The starting design is a 90-residue minibinder that lays two helices against a helical surface of its target, a WXG100 family type VII secretion target from Mycobacteroides abscessus. All structures here are predicted, and every binding outcome is inferred from them rather than measured.

Target sequence: MPRSQDPSGRYTFDADELDQLEADVKRWVTLAAESLATVEKVISELSDSTVWSGEANDAYQARHRDWLEKLKELRENASDMASWANTASQTYRKVIATNIAMLGQGS

Starting design: NPEKKLQAKKKKIKSKLADKLIKLLKSGIKYLKKAKDNKELKKKVLKLSFQFIDIVVTAIRGELPPDDEEANDYADELLDLKEELKKFEN

A model of the two together, with the target as the first chain:
Amino acid sequence: MPRSQDPSGRYTFDADELDQLEADVKRWVTLAAESLATVEKVISELSDSTVWSGEANDAYQARHRDWLEKLKELRENASDMASWANTASQTYRKVIATNIAMLGQGS
Amino acid sequence: NPEKKLQAKKKKIKSKLADKLIKLLKSGIKYLKKAKDNKELKKKVLKLSFQFIDIVVTAIRGELPPDDEEANDYADELLDLKEELKKFEN
């Protein structure tokens, strides 16, 4: 990721801009969690409505298990993204705070 | 007519899923444009977006009749958004 830097080589990231990025990512992850819950509800309702004879039921059950595995992976990846976003924001805040402290002591 | 009522219920639930996913994907594209040089954000948004599209398009095509125009329109819109998202891969 290219960084915006002033001629002195210092970090120029705005803390408000970083806060907005974190908020946007968290809002997106929330929407993803809502979408995941809706997918889980659809699959649950399809499962409840089905007792089928052999061949059609077997194909449906295999597809259903595949969806459940993909939903678990998706849930885990969404959680990992939320954790990543929170960690990245904390790291940038620490760098900004360190730079401010250095400037206050004559750089 | 219980069969017609069941199909209407399935269609309504799947329509609500498609609406939510379209909102998710459009928001993701917006954030990718704002942070286009952030490789980690791009990778995570793209990975989740492609997983959602795959699961939902597969469900639409596997559970609804192939001549259901509304379901096909939703799948086409999701696949169009997939093509937009691919522009951020790298």
């Amino acid at each position: 990721m290219p960084r915006s830097q002033d001629p002195s080589g210092r970090y120029t990231f705005d803390a408000d801009e970083l806060d907005q990025l974190e908020a946007d990512v968290k809002r997106w992850v929330t929407l993803a969690a809502e979408s995941l819950a809706t997918v889980e509800k659809v699959i649950s309702e399809l499962s409840d409505s089905t007792v089928w004879s052999g061949e059609a039921n077997d194909a449906y059950q295999a597809r259903h298990r595949d969806w459940l595995e993909k939903l678990k992976e998706l849930r885990e990846n969404a959680s990992d993204m939320a954790s990543w976003a929170n960690t990245a924001s904390q790291t940038y805040r620490k760098v900004i705070a360190t730079n401010i402290a250095m400037l206050g002591q004559g750089s | 007519n219980p069969e017609k009522k069941l199909q209407a219920k399935k269609k309504k639930i799947k329509s609500k899923l498609a609406d939510k996913l379209i909102k998710l994907l459009k928001s993701g594209i917006k954030y990718l444009k704002k942070a286009k040089d952030n490789k980690e954000l791009k990778k995570k948004v793209l990975k989740l977006s492609f997983q959602f599209i795959d699961i939902v398009v597969t469900a639409i095509r596997g559970e609804l009749p192939p001549d259901d125009e509304e379901a096909n329109d939703y799948a086409d819109e999701l696949l169009d958004l997939k093509e937009e998202l691919k522009k951020f891969e790298n």

Binder helix 1 runs along the target from Asp24 to Glu45, with binder Ile13, Leu17 and Leu24 meeting target Val42, Val39 and Trp28, respectively. Helix 2 sets binder Leu48 and Phe52 between that stretch and a second one, which runs from target Arg63 to Trp84. Salt bridges join binder Lys20, Lys34, Asp54 and Glu63 to target Glu34, Asp24, Lys70 and Arg63, in that order.

All substitutions are in the binder. Each mutant is made from and compared with the reference, the best design so far, which is initially the starting design.

## Mutant 1: E40Y

Binder Glu40, in helix 2, rests against target Trp84. Replacing it with tyrosine is predicted to leave binding about the same, and the reference stands. Tyr40 touches the same tryptophan, while binder Lys44 loses contact with it and binder Glu63 loses its salt bridge. An aromatic ring appears to offer no net advantage here.

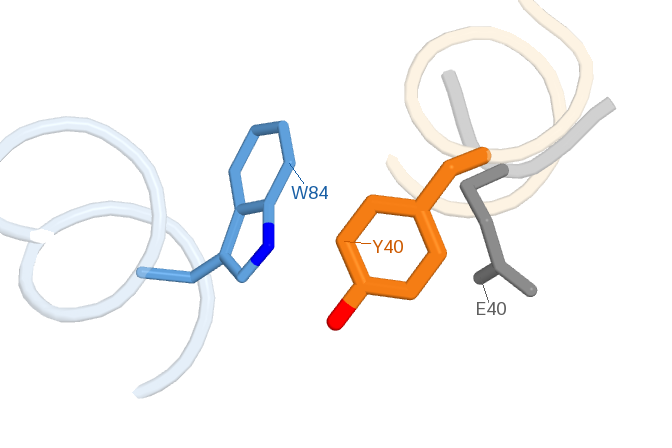
E40Y beside target Trp84, with the old side chain in gray, the new one in orange and the target in blue. Here and below, any dashes link polar atoms that lie close in one sampled model; the text follows the consensus of the predictions, so the two can differ.

## Mutant 2: I13V and Q51A

Binder Ile13 in helix 1 contacts target Val42, and binder Gln51 in helix 2 touches target Leu74 and hydrogen-bonds to Asn77. Shortening both is expected to hurt, and neither substitution is kept. Val13 and Ala51 retain the nonpolar partners, but the hydrogen bond disappears. That loss is a plausible cause, although the smaller side chain at position 13 may also contribute.

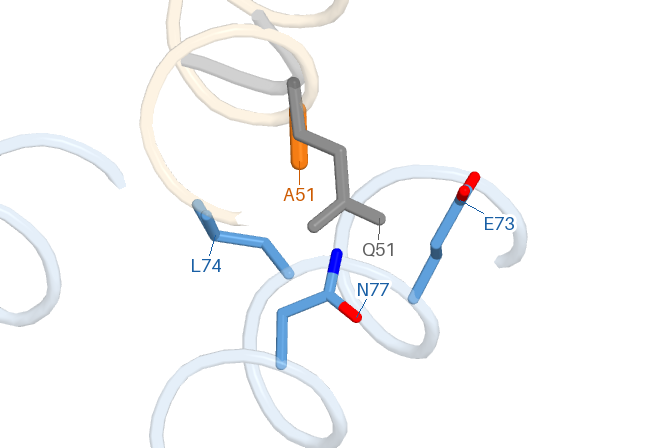
Q51A with target Glu73, Leu74 and Asn77.

## Mutant 3: A59L

Binder Ala59 presents its methyl group from helix 2 to target Trp67. Leucine here is predicted to stabilize the complex, and A59L enters the reference. Leu59 reaches target Ile43 as well as Trp67, and binder Ile55 gains target Leu71, though the salt bridge from binder Lys20 is lost. The larger side chain probably fills hydrophobic space that alanine leaves open.

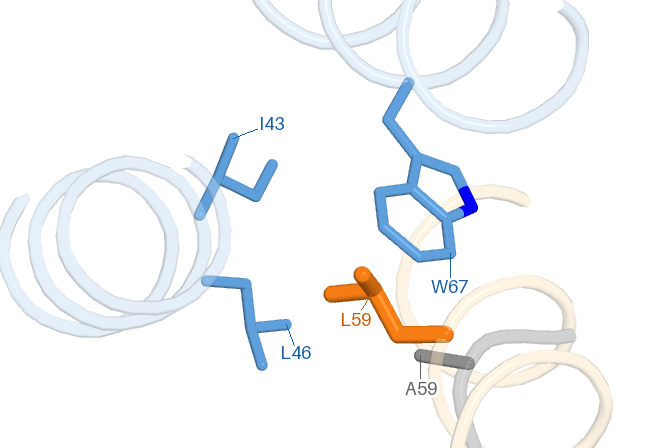
A59L with target Ile43, Leu46 and Trp67.

## Mutant 4: F52Y and E63Y

In helix 2, binder Phe52 sits among target Ala32, Ser35, Leu36, Val39 and Leu74, while binder Glu63 touches target Leu46 and Trp67 and pairs with Arg63. The double tyrosine mutant is predicted to bind much more weakly and is set aside.

Binder Tyr52 hydrogen-bonds to the target backbone at Ala32 and Leu36 but loses the nonpolar contacts with Leu36 and Val39. Binder Tyr63 meets target Leu46, Trp52 and Tyr60 and hydrogen-bonds to His64, without the salt bridge. Either a hydroxyl in a nonpolar pocket or the lost charge pair could be responsible.

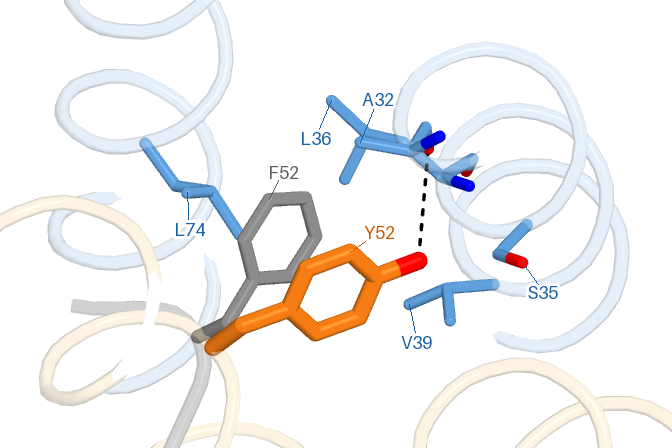
F52Y among target Ala32, Ser35, Leu36, Val39 and Leu74.

## Mutant 5: S49L

Binder Ser49, in helix 2, only grazes target Trp28. Leucine is predicted to destabilize the complex greatly, so serine stays. Leu49 finds no consistent target partner, and the binder shifts: its Leu17 leaves target Thr38 and Val39 for Ser35, and its Tyr31 meets target Phe13. There may be too little room for leucine in the original arrangement.

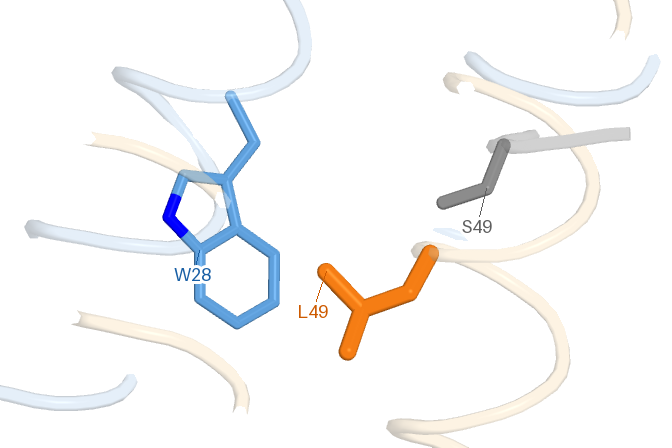
S49L beside target Trp28.

## Mutant 6: P2E

Binder Pro2, at the start of helix 1, has no lasting contact with the target. Glutamate is expected to make little difference and is not adopted. Glu2 likewise stays free of the target, although binder Leu17 gains target Val42. The position probably lies outside the working interface.

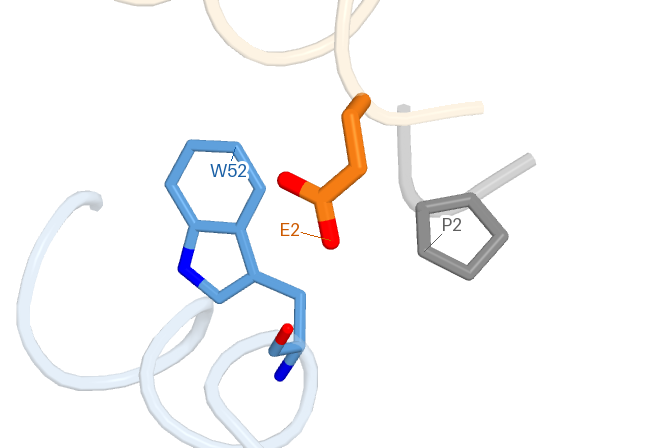
P2E with target Trp52, the old binder superimposed on the new pose.

## Mutant 7: F52L and L59E

Binder Phe52 occupies the pocket around target Leu36 and Leu74, and binder Leu59 lies against target Ile43 and Trp67. Changing them to leucine and glutamate, respectively, is expected to hurt severely, and the reference is unchanged. The binder cannot be placed reliably, so no new contacts can be described. An underfilled pocket and a charge on a hydrophobic patch are both plausible costs, but they cannot be separated.

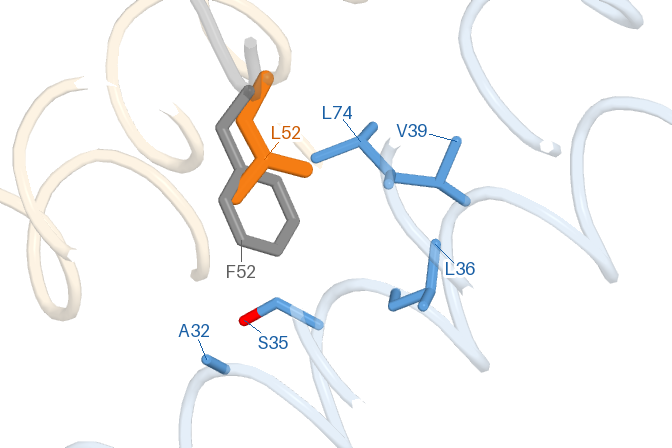
F52L with target Ala32, Ser35, Leu36, Val39 and Leu74.

## Mutant 8: T58S

Binder Thr58, in helix 2, lightly brushes target Asp66, Trp67 and Lys70. The serine mutant is predicted to bind more tightly and becomes the reference. Ser58 hydrogen-bonds to target Trp67, and binder Leu17 gains target Val42. Removing threonine's methyl group may let the hydroxyl turn toward the tryptophan.

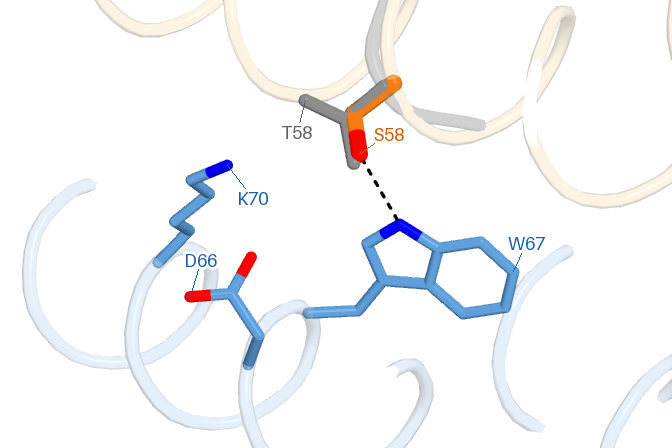
T58S with target Asp66, Trp67 and Lys70.

## Mutant 9: L48Y

Binder Leu48, in helix 2, nestles among target Trp28, Asn77, Ala78 and Met81. Tyrosine is predicted to destabilize the complex markedly and is not kept. Tyr48 retains those partners, adds target Ala32 and Leu74, and hydrogen-bonds to the Ala32 backbone. However, binder Phe52 loses target Ala32, and binder Asp54 no longer lies closely against target Lys70. The ring probably crowds the pocket, gaining contacts at its neighbours' expense.

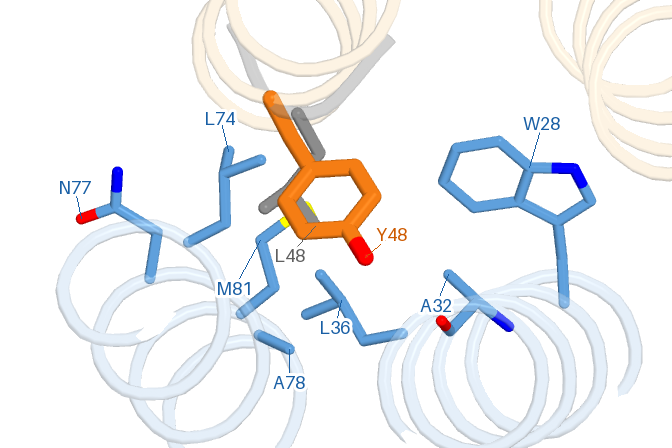
L48Y among target Trp28, Ala32, Leu74, Asn77, Ala78 and Met81.

## Mutant 10: L41M

Binder Leu41, in helix 2, spans target Val25 and Trp84. Methionine is expected neither to help nor to hurt, and leucine remains. Met41 keeps Trp84 but lets go of Val25, which suggests that this site tolerates some variation in hydrophobic shape.

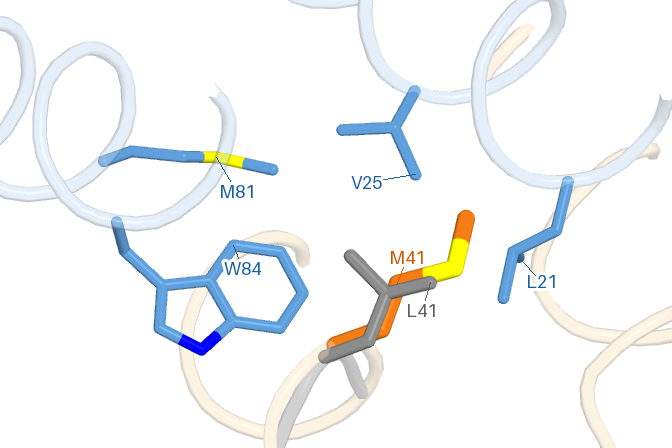
L41M with target Leu21, Val25, Met81 and Trp84.

## Mutant 11: F52Y

Binder Phe52, surrounded by target Ala32, Ser35, Leu36, Val39 and Leu74, is now changed alone. The mutant is predicted to bind far more weakly, and phenylalanine is retained. Tyr52 hydrogen-bonds to the backbone of target Ser35 and loses Leu36 and Val39. In helix 1, binder Lys20 parts from target Ser35 and Thr38, and binder Lys34 loses its salt bridge. The added hydroxyl is thus enough for a large predicted penalty, probably because accommodating it pulls the ring from its hydrophobic seat.

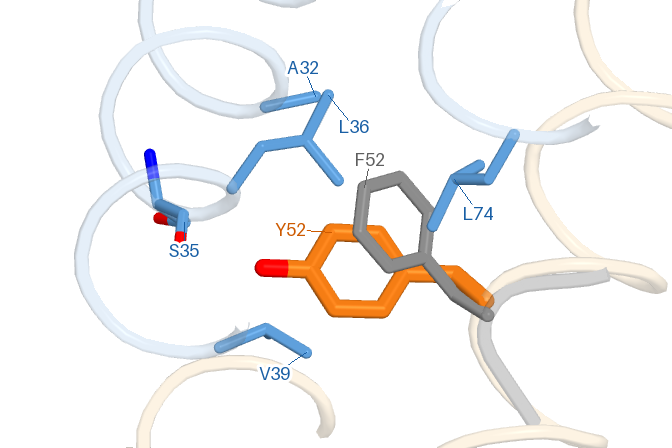
F52Y with target Ala32, Ser35, Leu36, Val39 and Leu74.

## Mutant 12: K44V

Binder Lys44, in helix 2, lies along target Met81 and Trp84. Valine is expected to hurt and is not carried forward. Val44 reaches only Met81, and binder Asp54 loses its close fit against target Lys70. Valine's short reach and poor helix propensity may both matter. The lost Trp84 contact is unlikely to be the whole explanation, since the E40Y mutant also lacks it without a predicted penalty.

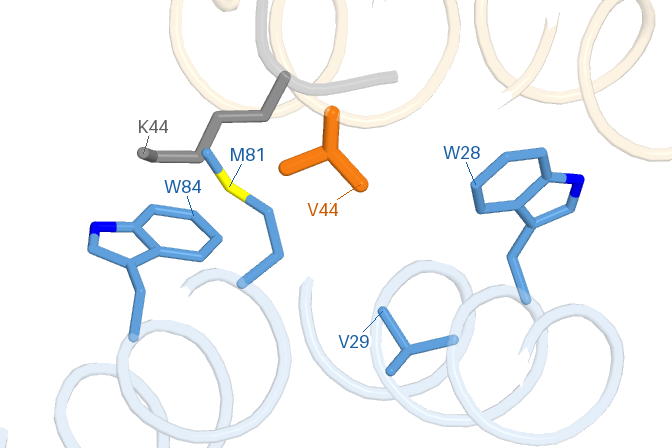
K44V with target Trp28, Val29, Met81 and Trp84.

## Mutant 13: K44Y and F52Y

Tyrosines replace binder Lys44, beside target Met81 and Trp84, and binder Phe52, in the pocket that includes target Leu36 and Val39. The pair is predicted to destabilize the complex strongly, and both are dropped. Tyr44 keeps its partners and adds target Asp80. Tyr52 hydrogen-bonds to the backbone of target Ala32 and again loses Leu36 and Val39. F52Y alone could account for the outcome, leaving the effect of K44Y unknown.

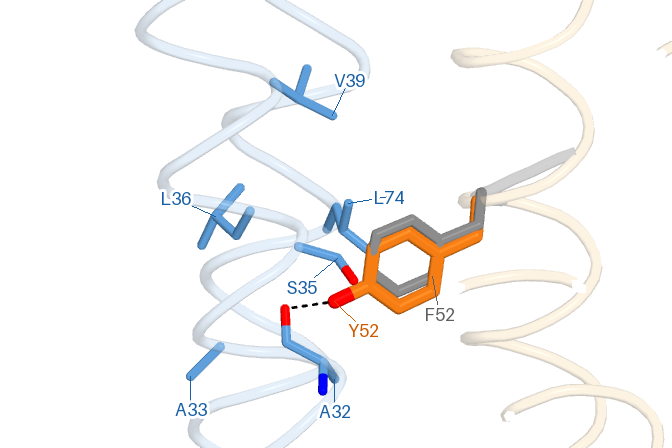
F52Y among target Ala32, Ala33, Ser35, Leu36, Val39 and Leu74.

## Mutant 14: Y31L

Binder Tyr31, in helix 1, touches target Asp24. Leucine is expected to help, and Y31L joins the reference. The new side chain keeps Asp24 and adds target Val25 and Trp28, while binder Lys14 gains target Leu46. A compact aliphatic group seems to fit this largely nonpolar patch better than the long, rigid phenol.

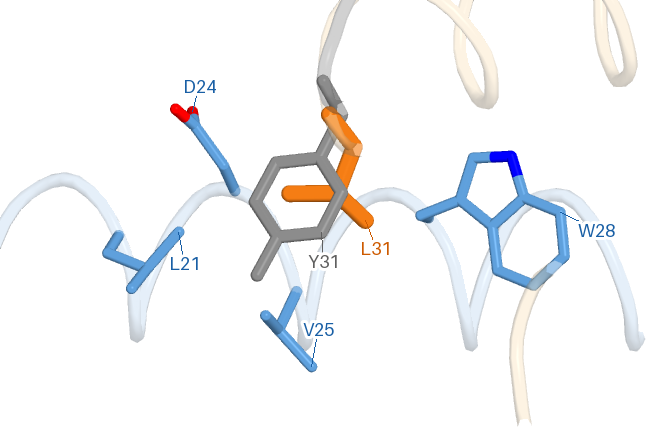
Y31L with target Leu21, Asp24, Val25 and Trp28.

## Mutant 15: L21I

Binder Leu21, in helix 1, makes no persistent target contact. The isoleucine mutant is predicted to bind about as well as the reference, which stays in place. Ile21 touches target Ser35, while binder Lys14 loses target Leu46. These changes may be minor or may offset each other.

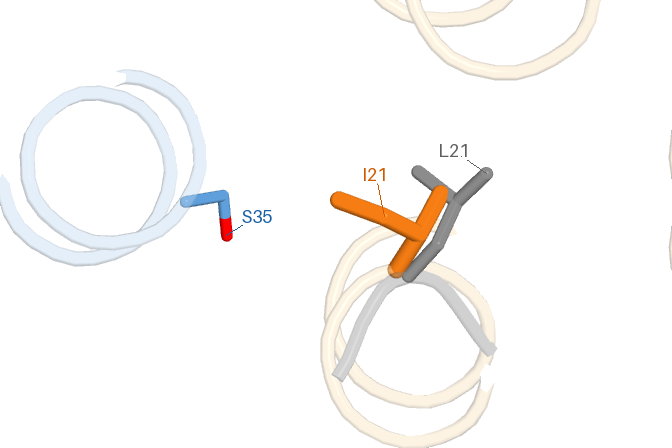
L21I beside target Ser35.

## Mutant 16: K14L and L48I

Binder Lys14 in helix 1 touches target Leu46, and binder Leu48 in helix 2 contacts target Trp28, Asn77, Ala78 and Met81. The double mutant is predicted to bind more tightly and becomes the reference.

Both new side chains keep the same partners. Binder Lys9 and Lys10 gain hydrogen bonds to target Ser49 and Thr50, respectively, and binder Ile13 reaches target Leu46. Binder Ile55 loses target Val39, and binder Glu63 loses its salt bridge. Leucine against leucine may seat helix 1 more closely, but neither substitution can be credited alone.

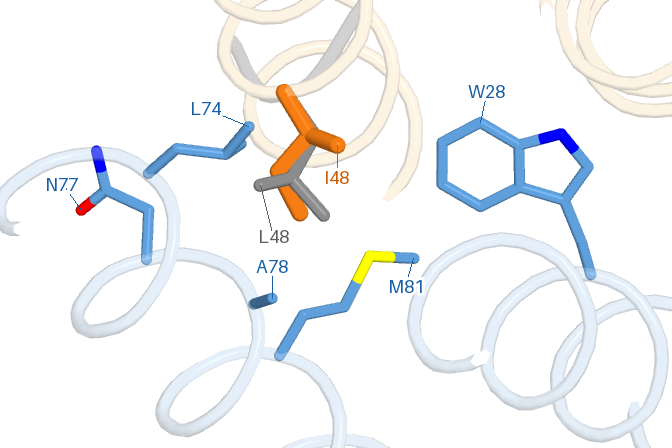
L48I with target Trp28, Leu74, Asn77, Ala78 and Met81.

## The resulting design

The best design carries K14L, Y31L, L48I, T58S and A59L. Its interface is modelled with confidence, and it is predicted to bind far more tightly than the starting design.

Final sequence: NPEKKLQAKKKKILSKLADKLIKLLKSGIKLLKKAKDNKELKKKVLKISFQFIDIVVSLIRGELPPDDEEANDYADELLDLKEELKKFEN

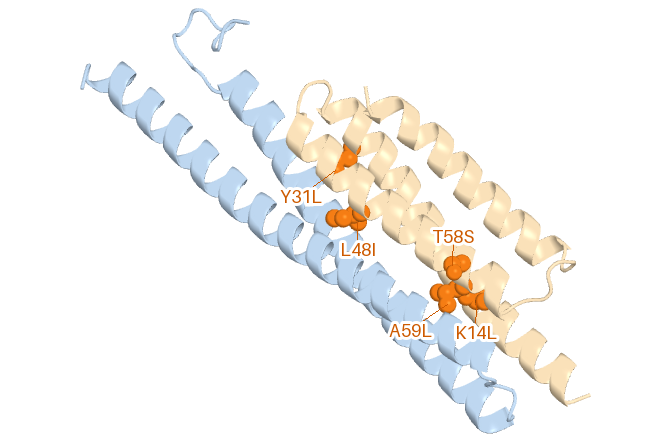
The whole final complex, with the target in pale blue, the binder in pale orange and side chains that differ from the start as orange spheres.

## What the target wants from a binder

The predictions favor a closely fitted hydrophobic strip on binder helix 2: phenylalanine at 52 against target Leu36, Val39 and Leu74, isoleucine or leucine at 48 between target Trp28 and Met81, and leucine at 59 against target Ile43 and Trp67. On helix 1 they favor leucine at 31 beside target Val25 and Trp28, and the best design continues this surface with aliphatic residues at 13, 14, 17 and 24.

Around this core, they favor small serines at binder positions 49 and 58, the latter bonding to target Trp67, and lysine over valine at 44. Binder Gln51, which bonds to target Asn77, may also be worth keeping. Binder positions 2, 21, 40 and 41 tolerate the substitutions tried.

The predictions argue most strongly against tyrosine at binder position 48 or 52, leucine at 49, and a smaller residue at 52 combined with a negative charge at 59. In the central pockets, they favor a nonpolar side chain of matching size over a larger one that adds a hydrogen bond.